# Editing a nanobody against a Geomicrobium thioredoxin-like protein

The target is a thioredoxin-like fold domain-containing protein from Geomicrobium.

Target sequence: MIAELSEQQFNEYERGYVLVVSPFCYTCQIAERFVYEASKVCGIEGSVYKINLQLTKHVAEKEQIMSVPTLLYKDGEHRERLVTMKSVLNVVHWMSAREEEH

Starting nanobody, numbered sequentially along the chain: QVQLVESGGGSVQAGGSLRLSCAASGVTSGIRAMGWFRQAPGKQREFVAAIKWKSGRTYYADSVKGRFTITRDNAKNTMYLQMDSLKPEDTAVYYCNADARVTDRETEDYWGQGTQVTVSS

A model of the two together, with the target as the first chain:
Amino acid sequence: MIAELSEQQFNEYERGYVLVVSPFCYTCQIAERFVYEASKVCGIEGSVYKINLQLTKHVAEKEQIMSVPTLLYKDGEHRERLVTMKSVLNVVHWMSAREEEH
Amino acid sequence: QVQLVESGGGSVQAGGSLRLSCAASGVTSGIRAMGWFRQAPGKQREFVAAIKWKSGRTYYADSVKGRFTITRDNAKNTMYLQMDSLKPEDTAVYYCNADARVTDRETEDYWGQGTQVTVSS
């Protein structure tokens, strides 16, 4: 289960992954499962969180989040995102690439 | 059209070994990663192992680490899973999975038909 951040906690979170979800979003439930499993595969469970778009609207505006689910990687001011999460392996490939670069 | 064909499944006594193969055909724009998943009766499909195609870097579920080895042959577009020290809890249908490019920017997710592995005590 992926832990949820408040808006303040998101702003203080310097480096890692944030899955942006919304309530009543079926594809977000599927994506959360993929992201959770991929984080275990990559050994980075402690670097993965989620935010509820309905409770973090300033984050959505600042980060220019256009859709849910969105997997956001942040490293200081650096941002990368994955908007299509098709499988556990798809997310493993994406996360592992970020881990290898940093 | 990418197709994945698994082979090498079967029955073995606990402590034994099996080697699975998955051949990918119809790959036109390259493979990014391949992996093995398994599903036991009444359980959800679970991750077993993965390999990044270009680098060869591997990942394993904790339950198989040290017992299973994933490898690939780039020339044959084939992935292997060497399964040693097999336990009854390894009994499952094993599925080949691939993340393969359809364009230089876009990939698709492909699955094989599955191959049965049965480990008896």
């Amino acid at each position: 289960m992926i832990a949820e951040l408040s808006e303040q906690q998101f702003n203080e979170y310097e480096r890692g992954y944030v899955l942006v979800v919304s309530p009543f979003c079926y594809t977000c439930q599927i994506a959360e499962r993929f992201v959770y499993e991929a984080s275990k595969v990559c050994g980075i469970e402690g670097s993965v969180y989620k935010i509820n778009l309905q409770l973090t609207k300033h984050v959505a505006e600042k980060e220019q989040i256009m859709s849910v689910p969105t997997l956001l990687y942040k490293d200081g001011e650096h941002r990368e995102r994955l908007v299509t999460m098709k499988s556990v392996l798809n997310v493993v490939h994406w996360m592992s690439a970020r881990e290898e670069e940093h | 059209q990418v197709q994945l064909v698994e082979s090498g499944g079967g029955s073995v006594q606990a402590g034994g070994s099996l080697r699975l193969s998955c051949a990918a055909s119809g790959v036109t724009s390259g493979i990014r990663a391949m992996g093995w998943f398994r599903q036991a009766p009444g359980k959800q499909r679970e991750f077993v192992a993965a390999i990044k195609w270009k680098s060869g870097r591997t990942y394993y579920a904790d339950s198989v680490k040290g017992r299973f080895t994933i490898t690939r042959d780039n020339a044959k577009n084939t992935m292997y899973l060497q399964m040693d020290s097999l336990k009854p809890e390894d009994t499952a249908v094993y599925y080949c999975n691939a993340d393969a490019r359809v364009t230089d920017r876009e990939t698709e997710d492909y699955w094989g038909q599955g191959t049965q592995v049965t480990v008896s005590s």

Every structure and binding effect here, however plausible, is computed rather than measured.

## Trial 1

Problem: In the starting binder, Y59 in CDR2 rests against the target's V41 and C42, and D109 in CDR3 hydrogen-bonds to the target's S87. True or false: Y59Q/D109N weakens predicted binding?

Solution: True, it becomes far weaker, and the starting binder remains the working design. The variant cannot be placed reliably on the target. Losing either the aromatic ring or the negative charge could be responsible.

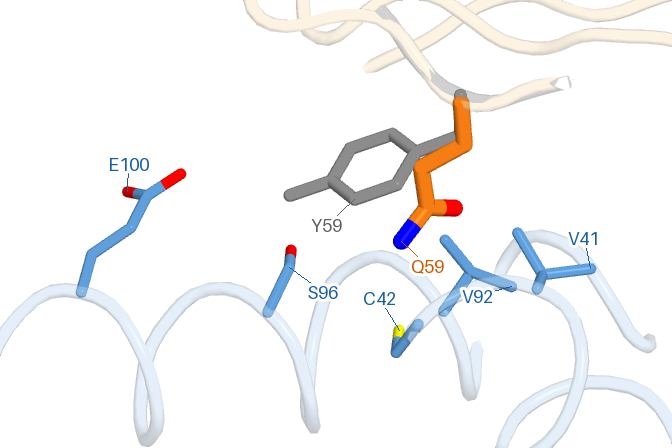
Y59Q, laid onto the earlier design's pose near target V41 and C42, with the old side chain gray, the new one orange and target residues blue. Here and below, any dashes link polar atoms that lie close in one sampled model; only those that persist from model to model count as bonds in the text.

## Trial 2

Problem: Y59S alone puts a small serine in place of the binder ring that covers target V41 and C42. Is this variant predicted to bind more strongly or more weakly than the working design?

Solution: Much more weakly, with no dependable pose, so Y59 stays. Serine keeps a hydroxyl but has almost no nonpolar surface, which suggests that this patch needs the bulk of the ring.

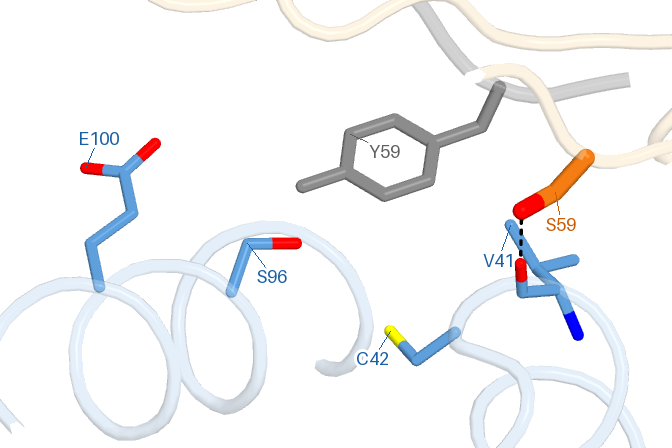
Y59S beside target V41, C42, S96 and E100.

## Trial 3

Problem: The binder's R32 in CDR1 leans on target H93, while its A98 in CDR3 only grazes target L89. Statement: R32N/A98M would impair predicted recognition of the target. True?

Solution: Not true; recognition is predicted to improve, and both edits enter the working design. N32 still meets H93, and M98 still only grazes L89. Elsewhere, binder D99 now lies against target N90 and hydrogen-bonds to it, and binder D109 touches target K86. Binder R57 loses its salt bridge to target E100, and binder T107 its backbone hydrogen bond to K86. The benefit may come from CDR3 settling differently, but neither edit can be credited alone.

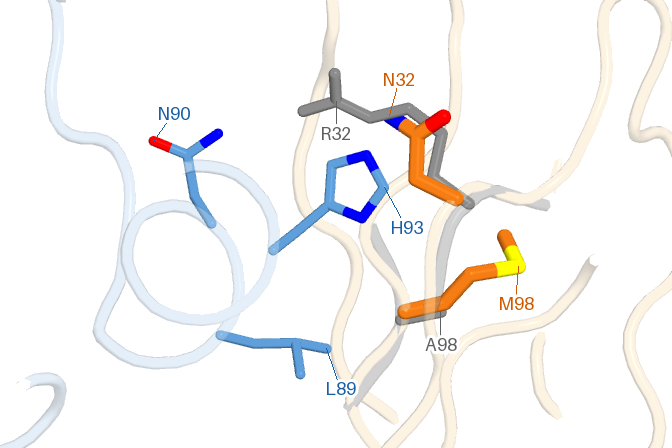
R32N/A98M with target L89, N90 and H93.

## Trial 4

Problem: In CDR2, the binder's A50 brushes target L89, and its Y59 now spans target V41, C42 and S96. Is predicted binding tighter or looser after A50M/Y59L?

Solution: Far looser, and the pair is dropped. No convincing complex emerges. Leucine is hydrophobic but lacks tyrosine's flat face and reach, while methionine may crowd a spot where alanine fits. Either could account for the loss.

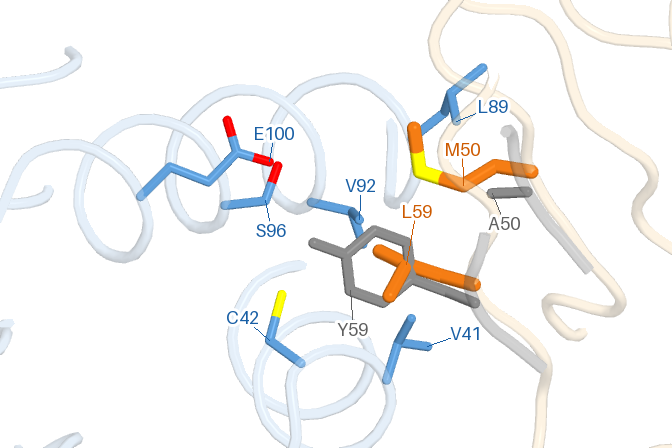
A50M/Y59L among target V41, C42, L89 and S96.

## Trial 5

Problem: Binder N32 sits against target H93, and binder N97, in CDR3, against target L89. True or false: N32T/N97Q makes the nanobody a weaker binder in the model?

Solution: True, much weaker, so both asparagines stay. The pose becomes uncertain, leaving no contacts to interpret. The edits look mild, but threonine branches close to the backbone and glutamine adds a carbon, and a snug site might reject either.

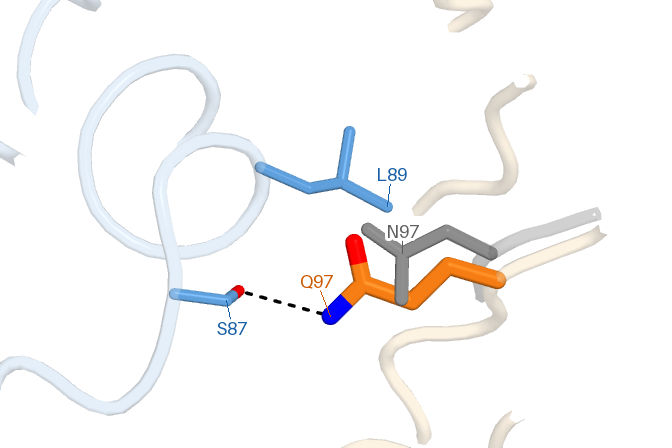
N97Q near target S87 and L89.

## Trial 6

Problem: In the binder's CDR3, E106 has no lasting contact with the target, and T107 only skims target K86 and N90. Is the E106D/T107S variant expected to be a stronger or weaker binder than the working design?

Solution: Stronger, and it becomes the working design. D106 forms a salt bridge with K86, while S107 makes a backbone hydrogen bond to K86 and a hydrogen bond to N90. Binder D99 gives up its own hydrogen bond to N90, and binder D109 no longer rests on K86. Together, the smaller side chains probably let the loop bring its polar groups closer to the target's lysine.

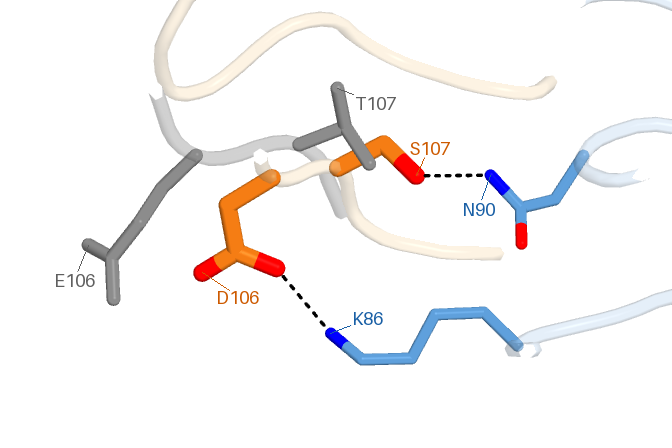
E106D/T107S with target K86 and N90.

## Trial 7

Problem: The binder's N32 touches target H93, and its G35, also in CDR1, lies at the fringe of target L89. Statement: N32G/G35Y would impair modelled recognition. True?

Solution: True, recognition would be badly impaired, and neither edit is kept. The variant finds no trustworthy pose. A tyrosine may not fit in the space beside a glycine, although removing the side chain that meets H93 could also matter.

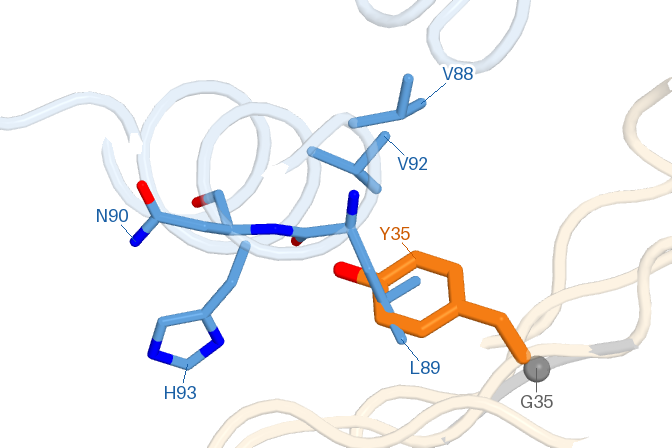
G35Y, laid onto the earlier design's pose near target V88, L89 and V92.

## Trial 8

Problem: Binder M98 makes only glancing contact with target L89, and M98A restores the original alanine. Does the model give tighter or looser binding?

Solution: Neither, really, and the working design keeps M98. Alanine grazes L89 as well. Binder A33 slips off L89 and binder S107 loses its hydrogen bond to target N90, at no clear cost. Methionine appears dispensable here, which hints that R32N mattered more in trial 3.

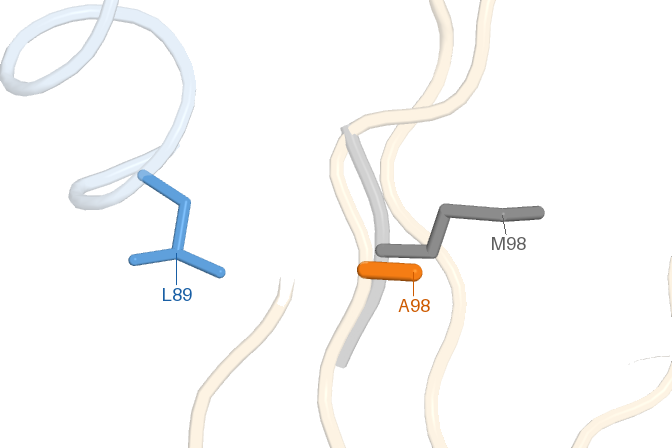
M98A beside target L89.

## Trial 9

Problem: Binder A50 lightly touches target L89, and binder E108 in CDR3 forms a salt bridge with target K86. True or false: A50P/E108V weakens predicted binding?

Solution: True, by a wide margin, and the working design is unchanged. No reliable placement is found. Valine cannot pair with the lysine's charge, and proline may distort the strand leading into the CDR2 loop. Their effects cannot be separated here.

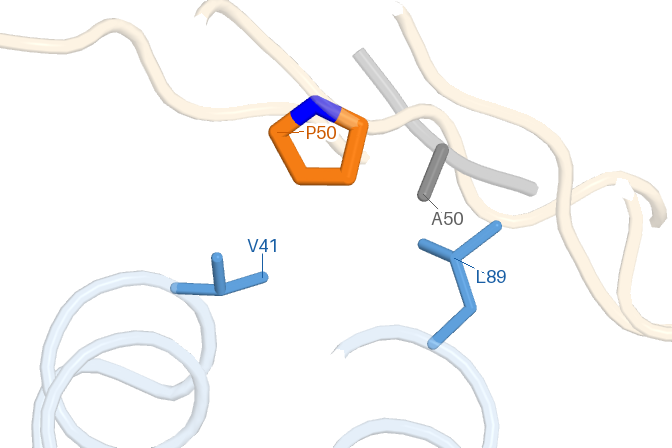
A50P near target V41 and L89.

## Trial 10

Problem: Binder N32 rests on target H93, while binder N97 now only brushes target L89. Is the N32T/N97G variant predicted to be stronger or weaker than the working design?

Solution: Far weaker, with an uncertain pose, and it is set aside. Position 97 has now been both lengthened and stripped of its side chain, so asparagine may be a particularly good fit. Both variants also carry N32T, however, which could explain both losses.

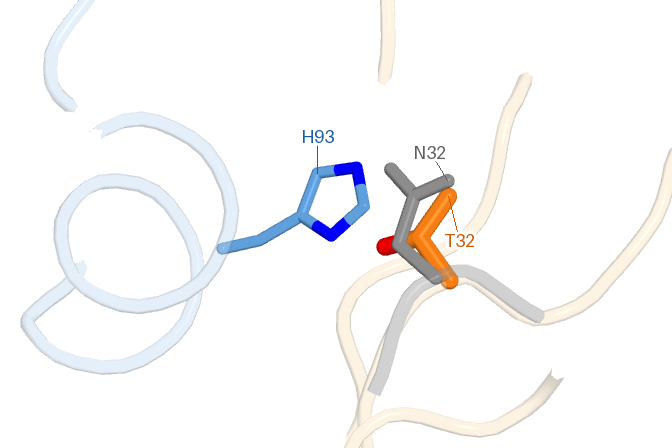
N32T beside target H93.

## Trial 11

Problem: The binder's K52 in CDR2 lies against target S96, hydrogen-bonds to it, and forms a salt bridge with target E100. Statement: K52I would impair predicted recognition. True?

Solution: Not true; recognition is predicted to improve, and I52 joins the working design. Isoleucine nestles against target H93 and S96. Binder Y59 gains contact with target V92 and a hydrogen bond to S96, though binder A33 loses contact with target L89. A compact nonpolar residue probably suits this helix face and leaves S96 free for the tyrosine. An exposed salt bridge, competing with water, can be worth less than it looks.

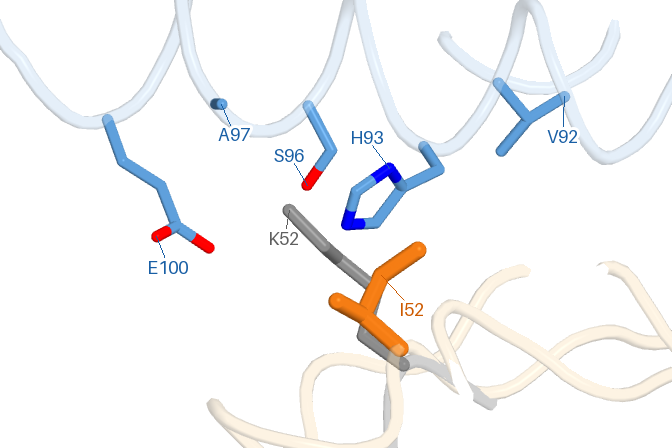
K52I with target V92, H93, S96 and E100.

## Trial 12

Problem: Binder Y59 now covers target V41, C42, V92 and S96, and hydrogen-bonds to S96. Is binding expected to be tighter or looser after Y59P?

Solution: Looser, so tyrosine is retained. Proline reaches only V41, and a new contact between binder R57 and target E100 does not compensate. Its small ring apparently cannot span the patch, and it has no hydroxyl to offer S96.

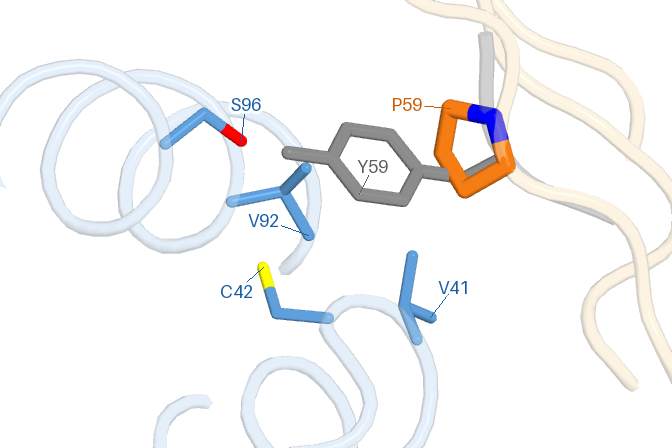
Y59P with target V41, C42, V92 and S96.

## Trial 13

Problem: Binder Y59 bridges target V41, C42, V92 and S96, while binder D106 pairs with target K86. True or false: Y59D/D106T makes a weaker binder in the model?

Solution: True, far weaker, and neither edit is carried forward. D59 touches only V41, T106 has no stable partner, and binder S107 loses its backbone hydrogen bond to K86. The damage is probably shared: a charge lands on a largely nonpolar patch while a useful charge disappears from CDR3.

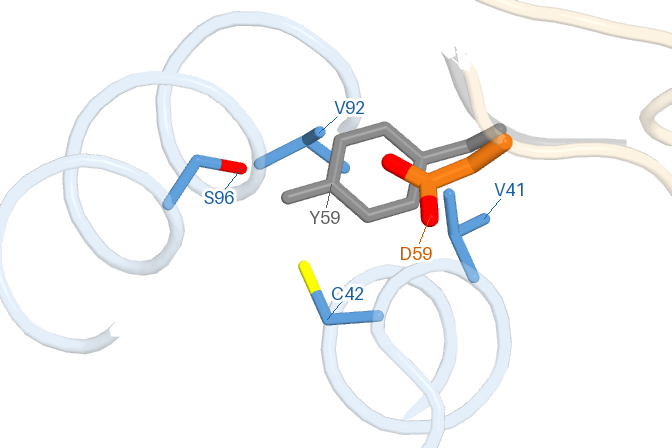
Y59D with target V41, C42, V92 and S96.

## Trial 14

Problem: The binder's S55 in CDR2 hydrogen-bonds to target E100. Is the S55G variant a stronger or weaker predicted binder than the working design?

Solution: Neither, it is about on par, and S55 stays. Glycine makes no lasting contact, but binder R57 forms a salt bridge with E100. That exchange may explain the even result, as the glutamate seems able to take either partner.

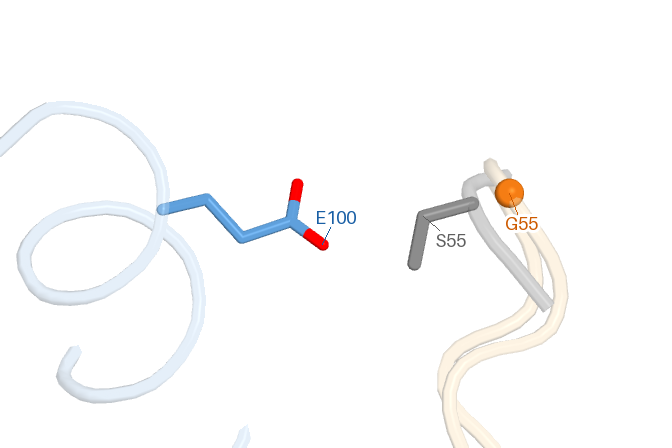
S55G near target E100.

## Trial 15

Problem: The binder's R105 in CDR3 has no persistent contact with the target. Statement: R105Y would impair computed recognition. True?

Solution: Not true; computed recognition stays steady, and the working design keeps R105. Tyrosine finds no partner either. This position probably faces solvent, where trading a charge for a ring changes little.

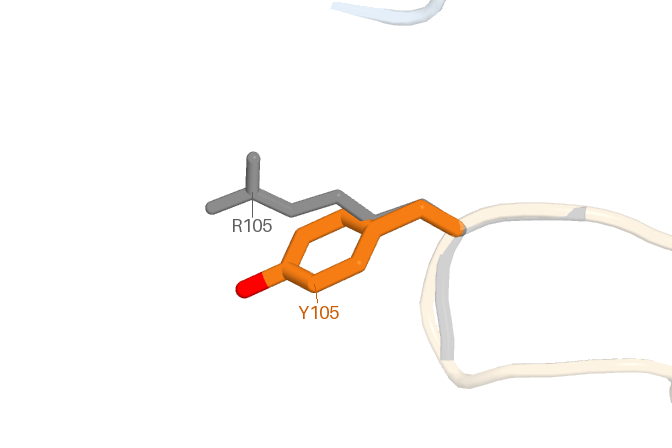
R105Y, with no target residue close enough to be drawn.

## Trial 16

Problem: Binder I52 sits against target H93 and S96, and binder S55 hydrogen-bonds to target E100. Is predicted binding tighter or looser after I52K/S55T?

Solution: Looser, and the pair is not adopted. K52 recovers its hydrogen bond to S96 and salt bridge with E100, while T55 has no steady contact. Binder Y59 loses its contact with target V92 and its hydrogen bond to S96. This mirrors trial 11, so lysine is the likelier cause, though threonine may contribute.

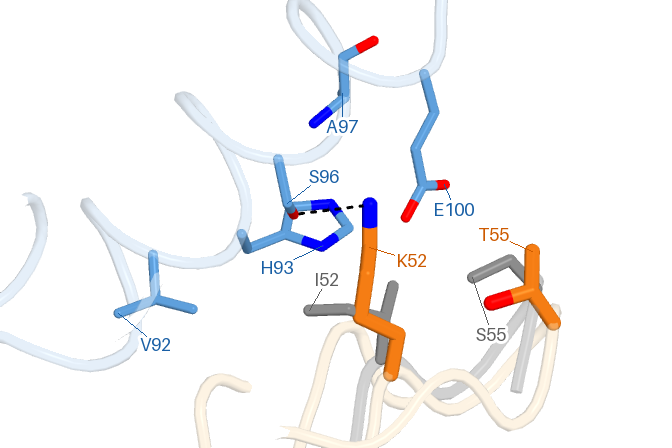
I52K/S55T with target V92, H93, S96 and E100.

## Trial 17

Problem: Binder N32 contacts target H93, and binder I52 contacts both H93 and target S96. True or false: N32D/I52V weakens modelled binding?

Solution: False; modelled binding barely shifts, and the working design stands. D32, close to asparagine in shape, still meets H93, while the shorter V52 only skims H93 and S96. Both conservative changes seem tolerated, although one could be masking the other.

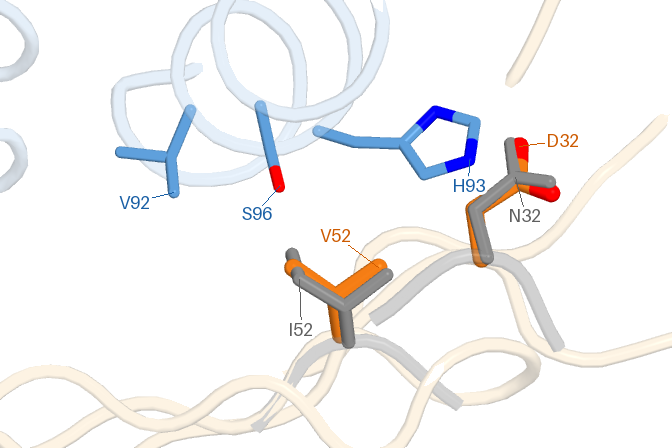
N32D/I52V with target V92, H93 and S96.

## Trial 18

Problem: Binder I52 lies on target H93 and S96, and binder D99 on target L89 and N90. Is the I52R/D99Q variant expected to bind more strongly or more weakly than the working design?

Solution: Far more weakly, so it is discarded. R52 hydrogen-bonds to H93 and S96, lies along target S96, A97 and E100, and forms a salt bridge with E100. Q99 still touches L89 and N90, binder A33 gains L89 and H93, and binder F37 gains L89.

However, binder Y59 loses target V92 and its hydrogen bond to S96, and binder S107 loses its hydrogen bond to N90. Like lysine, arginine may unseat the tyrosine, and removing the charge at 99 may add to the cost. New contacts evidently do not guarantee a better prediction.

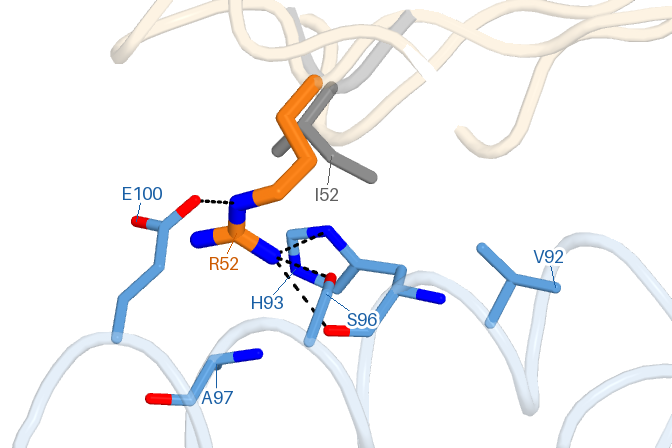
I52R with target H93, S96, A97 and E100.

## Trial 19

Problem: The binder's R57 in CDR2 just reaches target S96 and E100, while its D99 rests on target L89 and N90. Statement: R57S/D99M would impair predicted recognition. True?

Solution: True, recognition would be impaired, and the edits are not kept. S57 hydrogen-bonds to E100, and M99 extends across L89, N90 and target H93. Binder A33 gains L89 and H93, and binder F37 gains L89. Yet binder Y59 loses its hydrogen bond to S96, and binder D106 and S107 lose their bonds to target K86. A larger, uncharged residue at 99 may shift CDR3, here and in trial 18, but it is never tested alone.

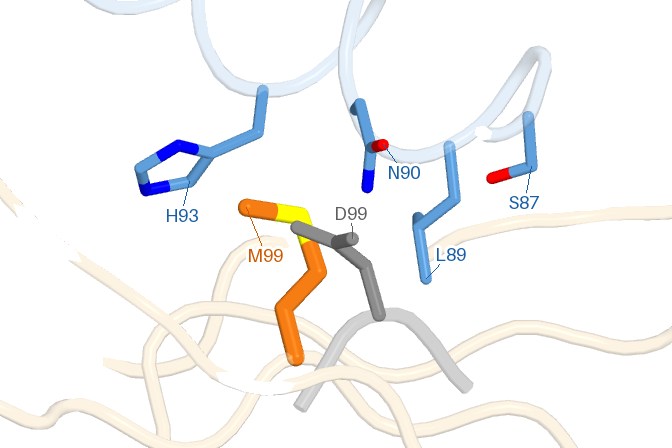
D99M with target S87, L89, N90 and H93.

## The final design

The best design overall is the one reached in trial 11, carrying R32N/K52I/A98M/E106D/T107S. It is predicted to bind far better than the starting nanobody, and its interface is modelled with confidence.

Final sequence: QVQLVESGGGSVQAGGSLRLSCAASGVTSGINAMGWFRQAPGKQREFVAAIIWKSGRTYYADSVKGRFTITRDNAKNTMYLQMDSLKPEDTAVYYCNMDARVTDRDSEDYWGQGTQVTVSS

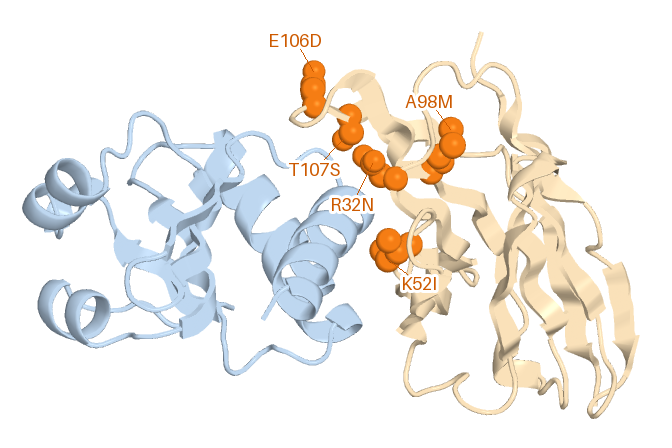
The whole final complex, with the target pale blue, the binder pale orange and the side chains that differ from the start as orange spheres.

## What this target wants from a binder

The predictions favor tyrosine at binder position 59, covering target V41, C42 and V92 and hydrogen-bonding to S96. Every variant that replaces it fares worse. Beside it, they favor a compact hydrophobic residue at 52, isoleucine or perhaps valine, facing target H93 and S96. The binder's framework residues F37 and F47, never edited, add nonpolar contact with target V88 and V41.

Around target K86 and N90, the favored arrangement is acidic and polar: binder D106 and E108 pair with the lysine, and S107 supplies hydrogen bonds, with D109 against target S87. Asparagine, or possibly aspartate, suits binder position 32 against target H93. Binder N97 and D99 are best left in place by target L89, though that evidence comes only from paired edits. Binder positions 55, 98 and 105 each tolerate the single edit tried.

The predictions argue against long, positively charged residues at binder position 52, even though they reach target E100. More tentatively, they argue against bulk at 35, methionine or proline at 50, threonine or glycine at 32, and removing the acidic side chains from CDR3. Above all, they disfavor gaining contacts at the expense of the seating of binder Y59 or the bonds to target K86.